# Antibody Fv variants against a DUF5329 domain-containing protein

The starting design is an antibody Fv set against a mostly helical surface of a DUF5329 domain-containing protein from Gammaproteobacteria. All structures and binding outcomes here are computed predictions, with no affinity measurements behind them.

Target sequence: MSRPARVIAILAALLAGTAYAVNDHAEIQHLLSTIGSSGCTFIRNGQDHPAEEAEDHLRMKYRRAGTRITTAEAFIERLASKSSWTGRPYLIRCGADAAVPSANWLTNRLDQFRTARSGT

Starting design: VH: QVHLVQSGSELKKPGASVKVSCKASGYNFLLLEIKWVRQAPGQGLEWMGWIFVGNRVPAYAQGFTGRFVFSLDTSVDTAFLEISSLKTEDTGIYYCATNNVGDDEDEYPSFYQLDVWGRGTLVTVSS VL: QSVLTQPPSASGTPGQSVNISCSGSSSNLRRRSFYWYQQLPGTAPKLLIYRNDKRPSGVPDRFSGSKSDTSASLAISGLRSEDEADYYCATKGNYLNPGLFGGGTKLTVL

In silico complex, binder last:
Amino acid sequence: MSRPARVIAILAALLAGTAYAVNDHAEIQHLLSTIGSSGCTFIRNGQDHPAEEAEDHLRMKYRRAGTRITTAEAFIERLASKSSWTGRPYLIRCGADAAVPSANWLTNRLDQFRTARSGT
Amino acid sequence: QVHLVQSGSELKKPGASVKVSCKASGYNFLLLEIKWVRQAPGQGLEWMGWIFVGNRVPAYAQGFTGRFVFSLDTSVDTAFLEISSLKTEDTGIYYCATNNVGDDEDEYPSFYQLDVWGRGTLVTVSS
Amino acid sequence: QSVLTQPPSASGTPGQSVNISCSGSSSNLRRRSFYWYQQLPGTAPKLLIYRNDKRPSGVPDRFSGSKSDTSASLAISGLRSEDEADYYCATKGNYLNPGLFGGGTKLTVL
């Protein structure tokens, strides 16, 4: 039985996994910063918004959520995917590319962040 | 309108600790992000980090991850900066700041938009 | 340490215009907004310019900000003796370094 070795590996994965699963405030802050620095156009209820305004909007929603949002997946799905007022999906358009759902864009950025951290 | 009231000046010896307070009023404290900024004598402004009151999670700038602790007492709407093992190099003015969260019709406060500042707390560390 | 470089001092006479530069060394700053703070002697800093070129209520329009690429500039027209202060540019950081100030510029009005 190698539980001590798995506990050590689990603790190392849990430190990286606490960034992914339990304390994902660092991951949420990364997503917010990535939005604001993207240079992309964010589309909310049919209106275009600069990236920094989109960051500020989602940061306000995150602050108002208090302790209810504790994972990056919950942040993406519950706060950053669609308008709670209209139900319309948020979209992101970068450069000449077609607009994509913000949930897809953010999930990709989350995966990239997690991959980079686990490679260390 | 958010208001920040800081504790008074502190005179300390090297090796001691200090706890600076920053009492907020005029808005729901749980929705604030409290930023801490240091200014050594004759020097510029330096971000120390911040704490989001709603989740109690602090973030420290590089260089402030050791002896510096941000904490909260939400029963009295107060944020704290504690510095342990004081050094003479810790002498300076310590500010708390936040963004104004009043009427916001068309824009959301930026994380880096420090609209509201405390008056600062002078901490002097000398032997 | 600062990735935002400001001249340590600037000067002018009443009625003149002055520009204070803020140069960033990282291409990441191309997509970030700049902020400016005024610190009068013996006082806390005060927000002067946000999001490159916007003024909070109560800031006179003789203060203006601009951005080009990774650099920002604060322009002050019609200098007055009350403008004598330290001026700091700032920009956002990342999740490990939430903010960044320039080294500051001491403006003297002669």

Numbering runs sequentially along each chain and follows no antibody scheme. On the heavy chain, Glu33 forms a salt bridge with target Arg63, with Phe52 alongside and Leu31 against target Arg64. Heavy Trp50, Asn55 and Val57 meet target His25, Gln29 and Tyr62, while heavy Tyr108 and Phe111 lie along the target helix from Asp56 to Met60.

Light Ser33, Arg51 and Lys92 engage the acidic target residues Glu52, Asp56 and Glu55, respectively. Light Arg31 rests on target Ser37 and Ser38, and light Tyr95 on target Gln29, His30 and Phe113. Each candidate is built from the incumbent, the best design so far, and compared with it.

## 1. Light Y95H

Light Y95H, in CDR-L3, scores level with the starting design, which remains the incumbent. Tyrosine touches target Gln29, His30 and Phe113, whereas the smaller histidine keeps only His30. The lost packing has no clear cost, suggesting that a smaller aromatic ring is adequate here.

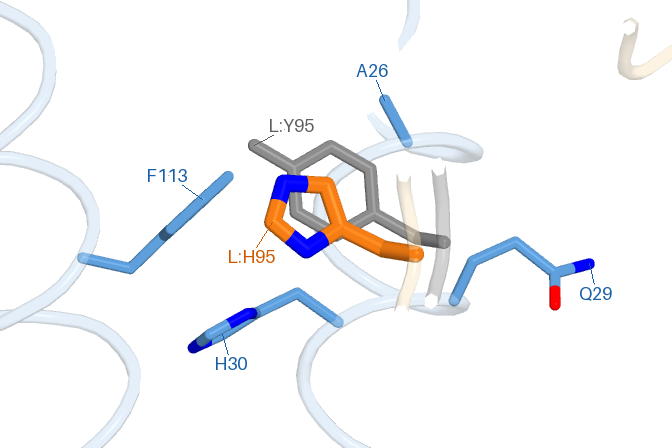
Light Y95H near target Ala26, Gln29, His30 and Phe113, with the old side chain gray, the new one orange and target residues blue. Here and below, any dashes link polar atoms that lie close in one sampled model; the description keeps to bonds found in a majority of the models.

## 2. Heavy D104G, D106Y and P109G

Heavy D104G, D106Y and P109G together come out ahead in the prediction, and this CDR-H3 variant becomes the incumbent. Positions 104 and 106 make no stable target contact before or after. Pro109 grazes target Asp56, and the glycine grazes both Asp56 and Arg63. Elsewhere, light Tyr95 gains packing against target Ala26.

These small shifts do not explain the gain. Two fewer negative charges or a more flexible loop may help, but no single mutation can be credited.

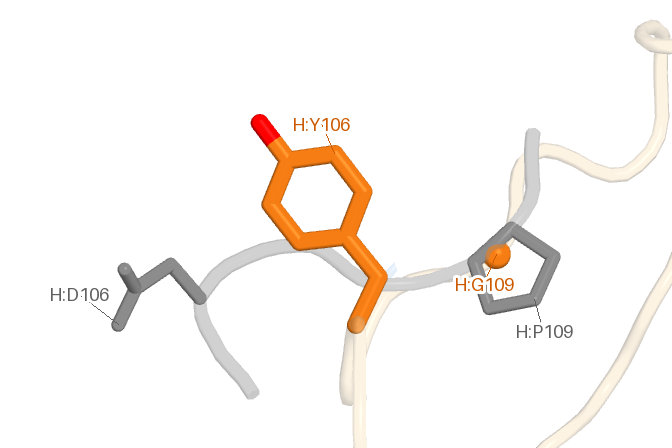
Heavy D106Y and P109G, with the old binder laid onto the new pose and no target residue near enough to draw.

## 3. Heavy N99D, light R32K and light Y95Q

The candidate combining heavy N99D with light R32K and Y95Q scores below the incumbent and is dropped. Heavy Asp99 turns a marginal contact with target Arg63 into a salt bridge. Light Lys32, like the arginine, only brushes target Ser37 and Glu52. Light Gln95 gives up the ring's packing on target Ala26 and Gln29 for glancing contacts, and heavy Asn55 loses its hydrogen bond to target Tyr62.

An added salt bridge is thus no guarantee of improvement. Losing the ring at light 95 may contribute, though that change is not isolated.

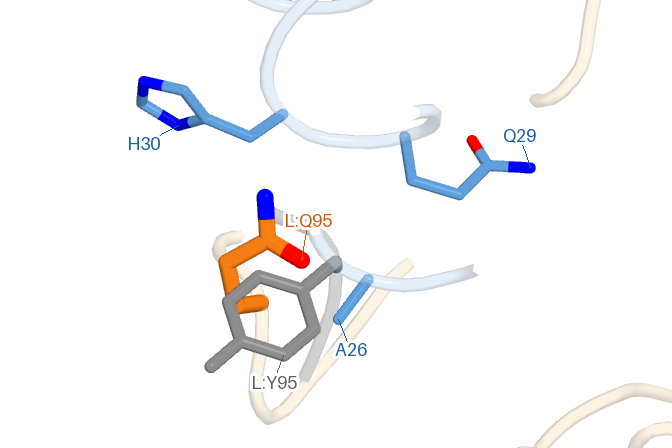
Light Y95Q near target Ala26, Gln29 and His30, with the old binder laid onto the new pose.

## 4. Heavy V57T

With heavy V57T in CDR-H2, the prediction is essentially unchanged, and the incumbent stays. Threonine has nearly the shape of valine and packs against target His25 just as valine does. Light Tyr95 also picks up target His30. The added hydroxyl appears to be tolerated without offering an advantage.

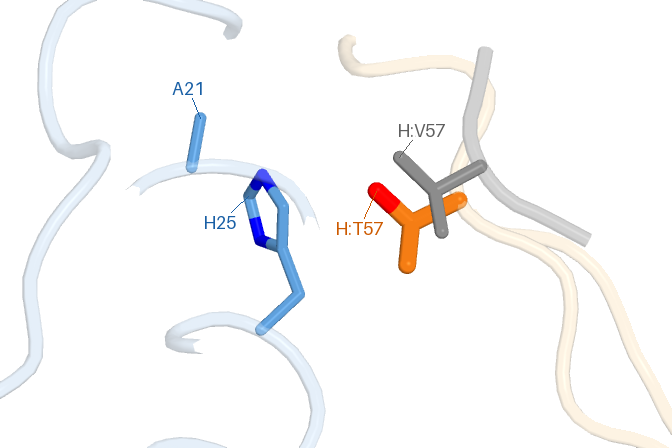
Heavy V57T beside target Ala21 and His25.

## 5. Light G99F

Light G99F scores above the incumbent and replaces it. Neither glycine nor phenylalanine at this CDR-L3 position holds a target contact. The gains appear elsewhere: heavy Asn55 packs on target Thr67, light Arg32 hydrogen-bonds to target Ser37, and light Tyr95 packs on target His30. The effect is probably indirect, perhaps because a bulky ring steadies the loop or the pairing of the two chains.

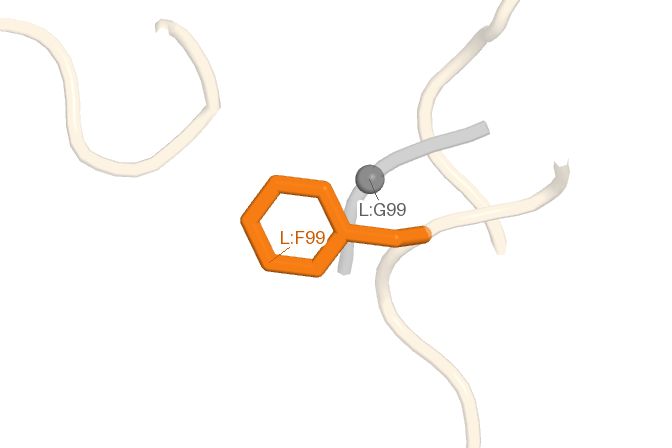
Light G99F, with no target residue close enough to be shown.

## 6. Heavy V101I, heavy Y106E and light S33Q

Heavy V101I and Y106E, together with light S33Q, come out behind in the prediction and are not kept. Heavy position 101 stays at the fringe of target Arg63. Heavy Tyr106 packs on target Glu53 in the current incumbent, but the glutamate makes no lasting contact, possibly because like charges repel. Light Gln33 keeps the backbone hydrogen bond to target Glu52 but replaces serine's side-chain bond with packing.

The pose also shifts. Among other changes, heavy Tyr112 loses a hydrogen bond to target Arg59, while heavy Tyr108 gains packing on target His57. The decline cannot be assigned to one mutation.

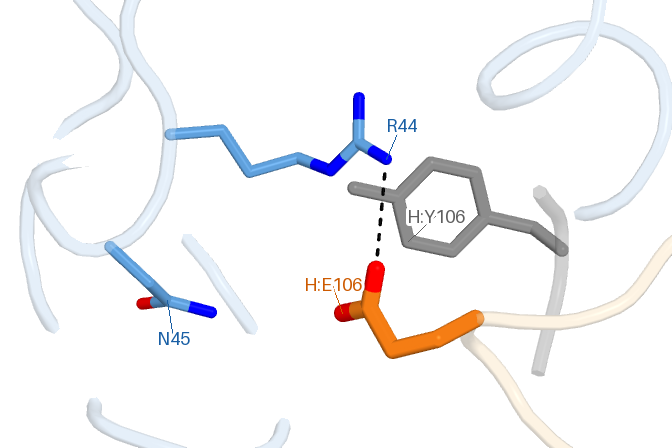
Heavy Y106E near target Arg44 and Asn45, with the old binder laid onto the new pose.

## 7. Heavy F52Y and Q113A

Pairing heavy F52Y with heavy Q113A gives a candidate that scores above the incumbent, and both mutations are carried forward. In the incumbent, Phe52 of CDR-H2 packs only on target Tyr62. Tyrosine keeps that contact, adds packing on target Gln29 and Arg63, and hydrogen-bonds to target Gln29 and Arg59. Position 113 in CDR-H3 has no stable target contact in either form.

The pose shifts, costing light Arg31 and Arg32 their contacts with target Ser37 and heavy Tyr112 its bond to target Arg59. A hydroxyl that links polar groups on two target helices is the likelier source of the gain, although Q113A may contribute.

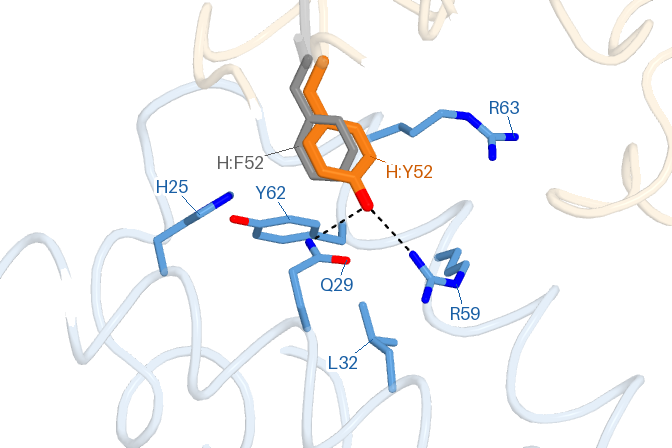
Heavy F52Y among target His25, Gln29, Leu32, Arg59, Tyr62 and Arg63.

## 8. Heavy Y52R and light R51H

Heavy Y52R with light R51H scores far below the incumbent and is discarded. Heavy Arg52 loses the tyrosine's bonds to target Gln29 and Arg59. It instead packs on target His25 and Tyr62 and bonds to the backbone of target Tyr62 and Gly66. In CDR-L2, light Arg51 forms salt bridges with target Glu53 and Asp56, whereas histidine manages only a hydrogen bond to Asp56. Light Lys92 also lets go of target Ser33 and Ser37.

Either mutation could be responsible: one brings positive charge near target arginines, and the other removes it from an acidic patch.

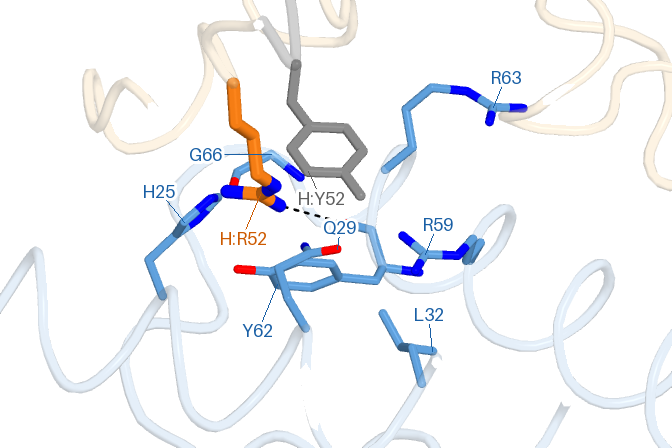
Heavy Y52R among target His25, Gln29, Leu32, Arg59, Tyr62, Arg63 and Gly66.

## 9. Heavy E107K

The charge reversal heavy E107K comes out about even with the incumbent and is not adopted. Neither side chain engages the target steadily, which may explain the indifference to charge. Nearby in CDR-H3, the Gly104 backbone gains a hydrogen bond to target Arg64 and Tyr106 packs on target Met60, without evident benefit.

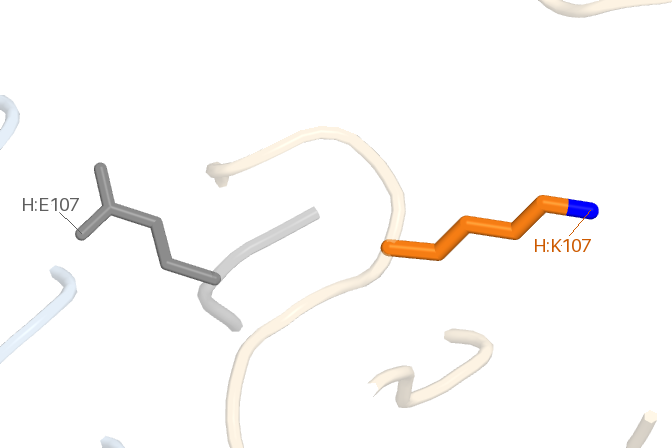
Heavy E107K, with the old binder laid onto the new pose and no target residue within drawing range.

## 10. Light S33T

Light S33T, in CDR-L1, falls far behind in the prediction, so serine stays. Serine holds target Glu52 through both its backbone and its hydroxyl. Threonine keeps the side-chain bond and adds packing, but the backbone bond disappears, as does the bond from light Lys92 to target Ser37. The added methyl group alone is enough to cause the drop, probably by disturbing a close fit around the carboxylate.

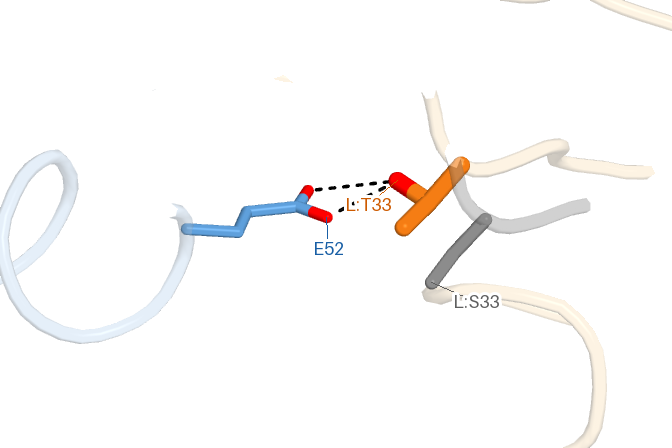
Light S33T beside target Glu52.

## 11. Heavy Y108L and S110R

A candidate carrying heavy Y108L and S110R scores well below the incumbent, a large loss, and is set aside. In CDR-H3, Tyr108 packs on target His57 and Met60, and Ser110 hydrogen-bonds to target Asp56. Both replacements merely skim Asp56, and the arginine forms no salt bridge despite its complementary charge.

Some new hydrogen bonds appear, including one from the heavy Gly109 backbone to target Asp56. However, heavy Tyr112 loses packing on target Glu55, and light Lys92 loses target Ser33. The broad ring and short hydroxyl seem to fit this helix better, though their contributions are not separated.

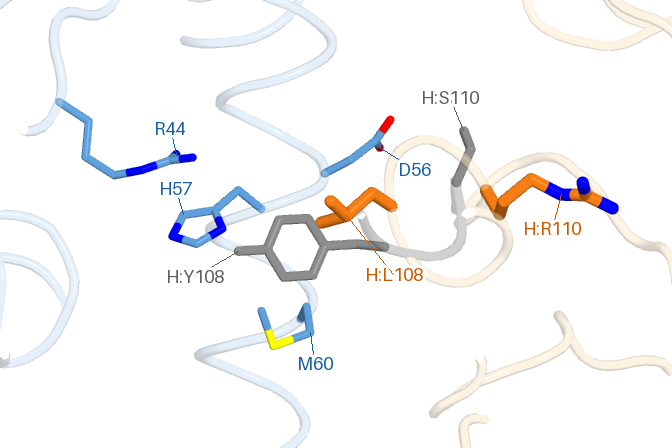
Heavy Y108L and S110R near target Arg44, Asp56, His57 and Met60.

## 12. Heavy L31V, heavy E33N and light S33I

Heavy L31V and E33N, combined with light S33I, come out far behind, and the incumbent stands. The model cannot place this candidate reliably, so its contacts are unknown. In the incumbent's CDR-H1, Leu31 packs on target Arg64 and bonds through its backbone to target Arg63, while Glu33 forms a salt bridge with Arg63.

Valine has less reach than leucine, asparagine lacks glutamate's charge, and isoleucine has no hydroxyl for target Glu52. Disturbing both ends of the interface at once plausibly accounts for the result.

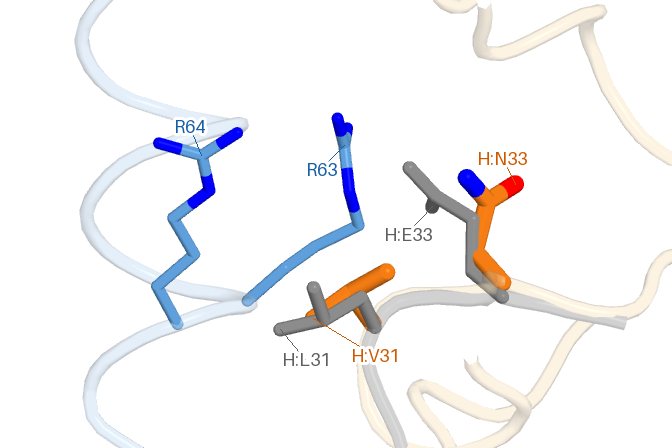
Heavy L31V and E33N near target Arg63 and Arg64, with the variant laid onto the earlier design's pose.

## 13. Heavy V57L

Heavy V57L scores on a par with the incumbent, which is retained. Leucine preserves the packing on target His25 and extends to target Ala21, while light Lys92 gains a hydrogen bond to target Ser33. Taken with the threonine result, this suggests a permissive position where extra contact adds little.

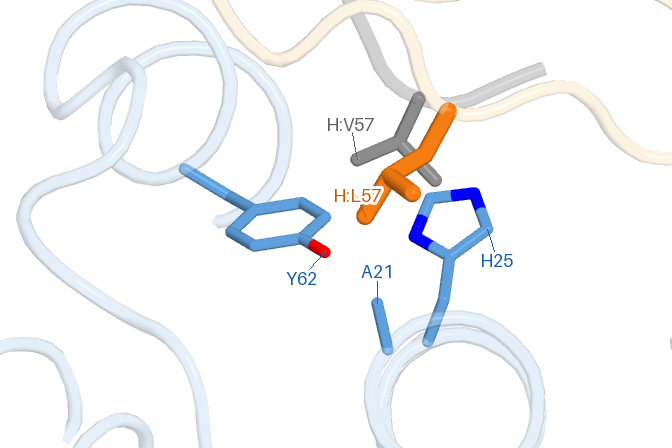
Heavy V57L near target Ala21, His25 and Tyr62.

## 14. Light R31F

In CDR-L1, light R31F scores below the incumbent and is not carried forward. Arginine packs on target Ser38 and Gly39 and hydrogen-bonds to the Ser38 backbone. Phenylalanine extends the packing to target Ser37 but cannot make that bond, and light Lys92 loses its own bond to Ser37. Heavy Tyr112 regains target Arg59, yet the balance suggests that polar contacts matter more than coverage at this helix end.

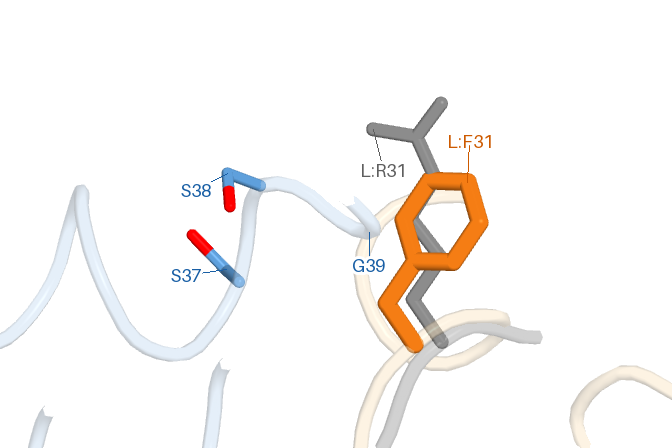
Light R31F against target Ser37, Ser38 and Gly39.

## 15. Light R31Y

Light R31Y comes out behind in the prediction, leaving the incumbent in place. Tyrosine packs on target Ser37, Ser38 and Gly39, as phenylalanine does, and its hydroxyl does not restore the bond to the Ser38 backbone. The bond from light Lys92 to target Ser37 is again lost. A flexible, positively charged donor apparently suits this site better than either ring.

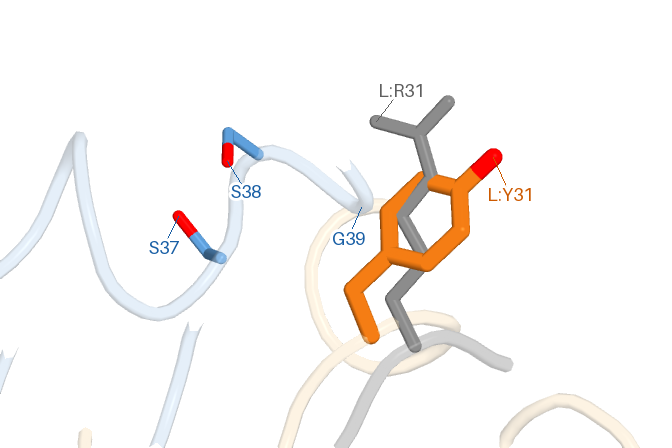
Light R31Y against target Ser37, Ser38 and Gly39.

## The best design

Candidate 7 is the best overall and scores far above the starting design, with moderate confidence in its predicted interface. It carries heavy F52Y, D104G, D106Y, P109G and Q113A, plus light G99F.

Final design: VH: QVHLVQSGSELKKPGASVKVSCKASGYNFLLLEIKWVRQAPGQGLEWMGWIYVGNRVPAYAQGFTGRFVFSLDTSVDTAFLEISSLKTEDTGIYYCATNNVGDGEYEYGSFYALDVWGRGTLVTVSS VL: QSVLTQPPSASGTPGQSVNISCSGSSSNLRRRSFYWYQQLPGTAPKLLIYRNDKRPSGVPDRFSGSKSDTSASLAISGLRSEDEADYYCATKGNYLNPFLFGGGTKLTVL

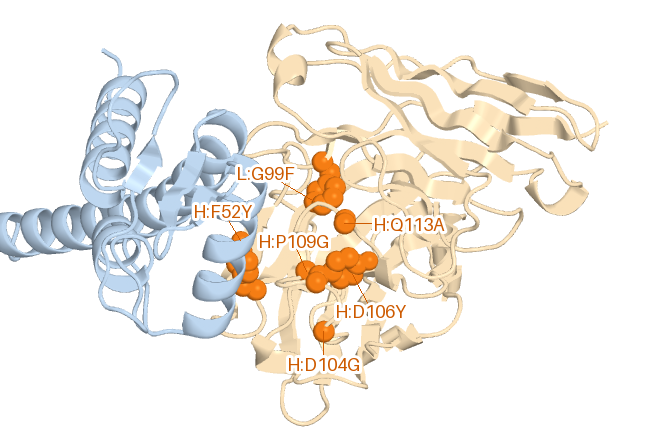
The final complex, with the target pale blue, the binder pale orange and side chains that differ from the start as orange spheres.

## What the predictions favor

On the target's acidic patch, the predictions favor serine at light 33 for Glu52 and arginine at light 51 for Glu53 and Asp56. Light Lys92 pairs with target Glu55 and also holds target Ser33 and Ser37, while light Arg31 bonds to the target Ser38 backbone.

The best heavy chain has tyrosine at 52 to link target Gln29 and Arg59, with Leu31 and Glu33 against target Arg64 and Arg63. It keeps Tyr108 over target His57 and Met60, and the short Ser110 at target Asp56. Support for these choices comes from combined mutations and is less direct. Heavy 57 and 107 tolerate the substitutions tested, and light 95 accepts either tyrosine or histidine. Phenylalanine at light 99 helps without touching the target.

The clearest changes to avoid are threonine at light 33 and phenylalanine or tyrosine at light 31. Other enlargements of light 33, and arginine at heavy 52 or 110, also occur only in candidates that score lower. Across this surface, the predictions favor well-placed hydrogen bonds and salt bridges over added bulk that displaces them.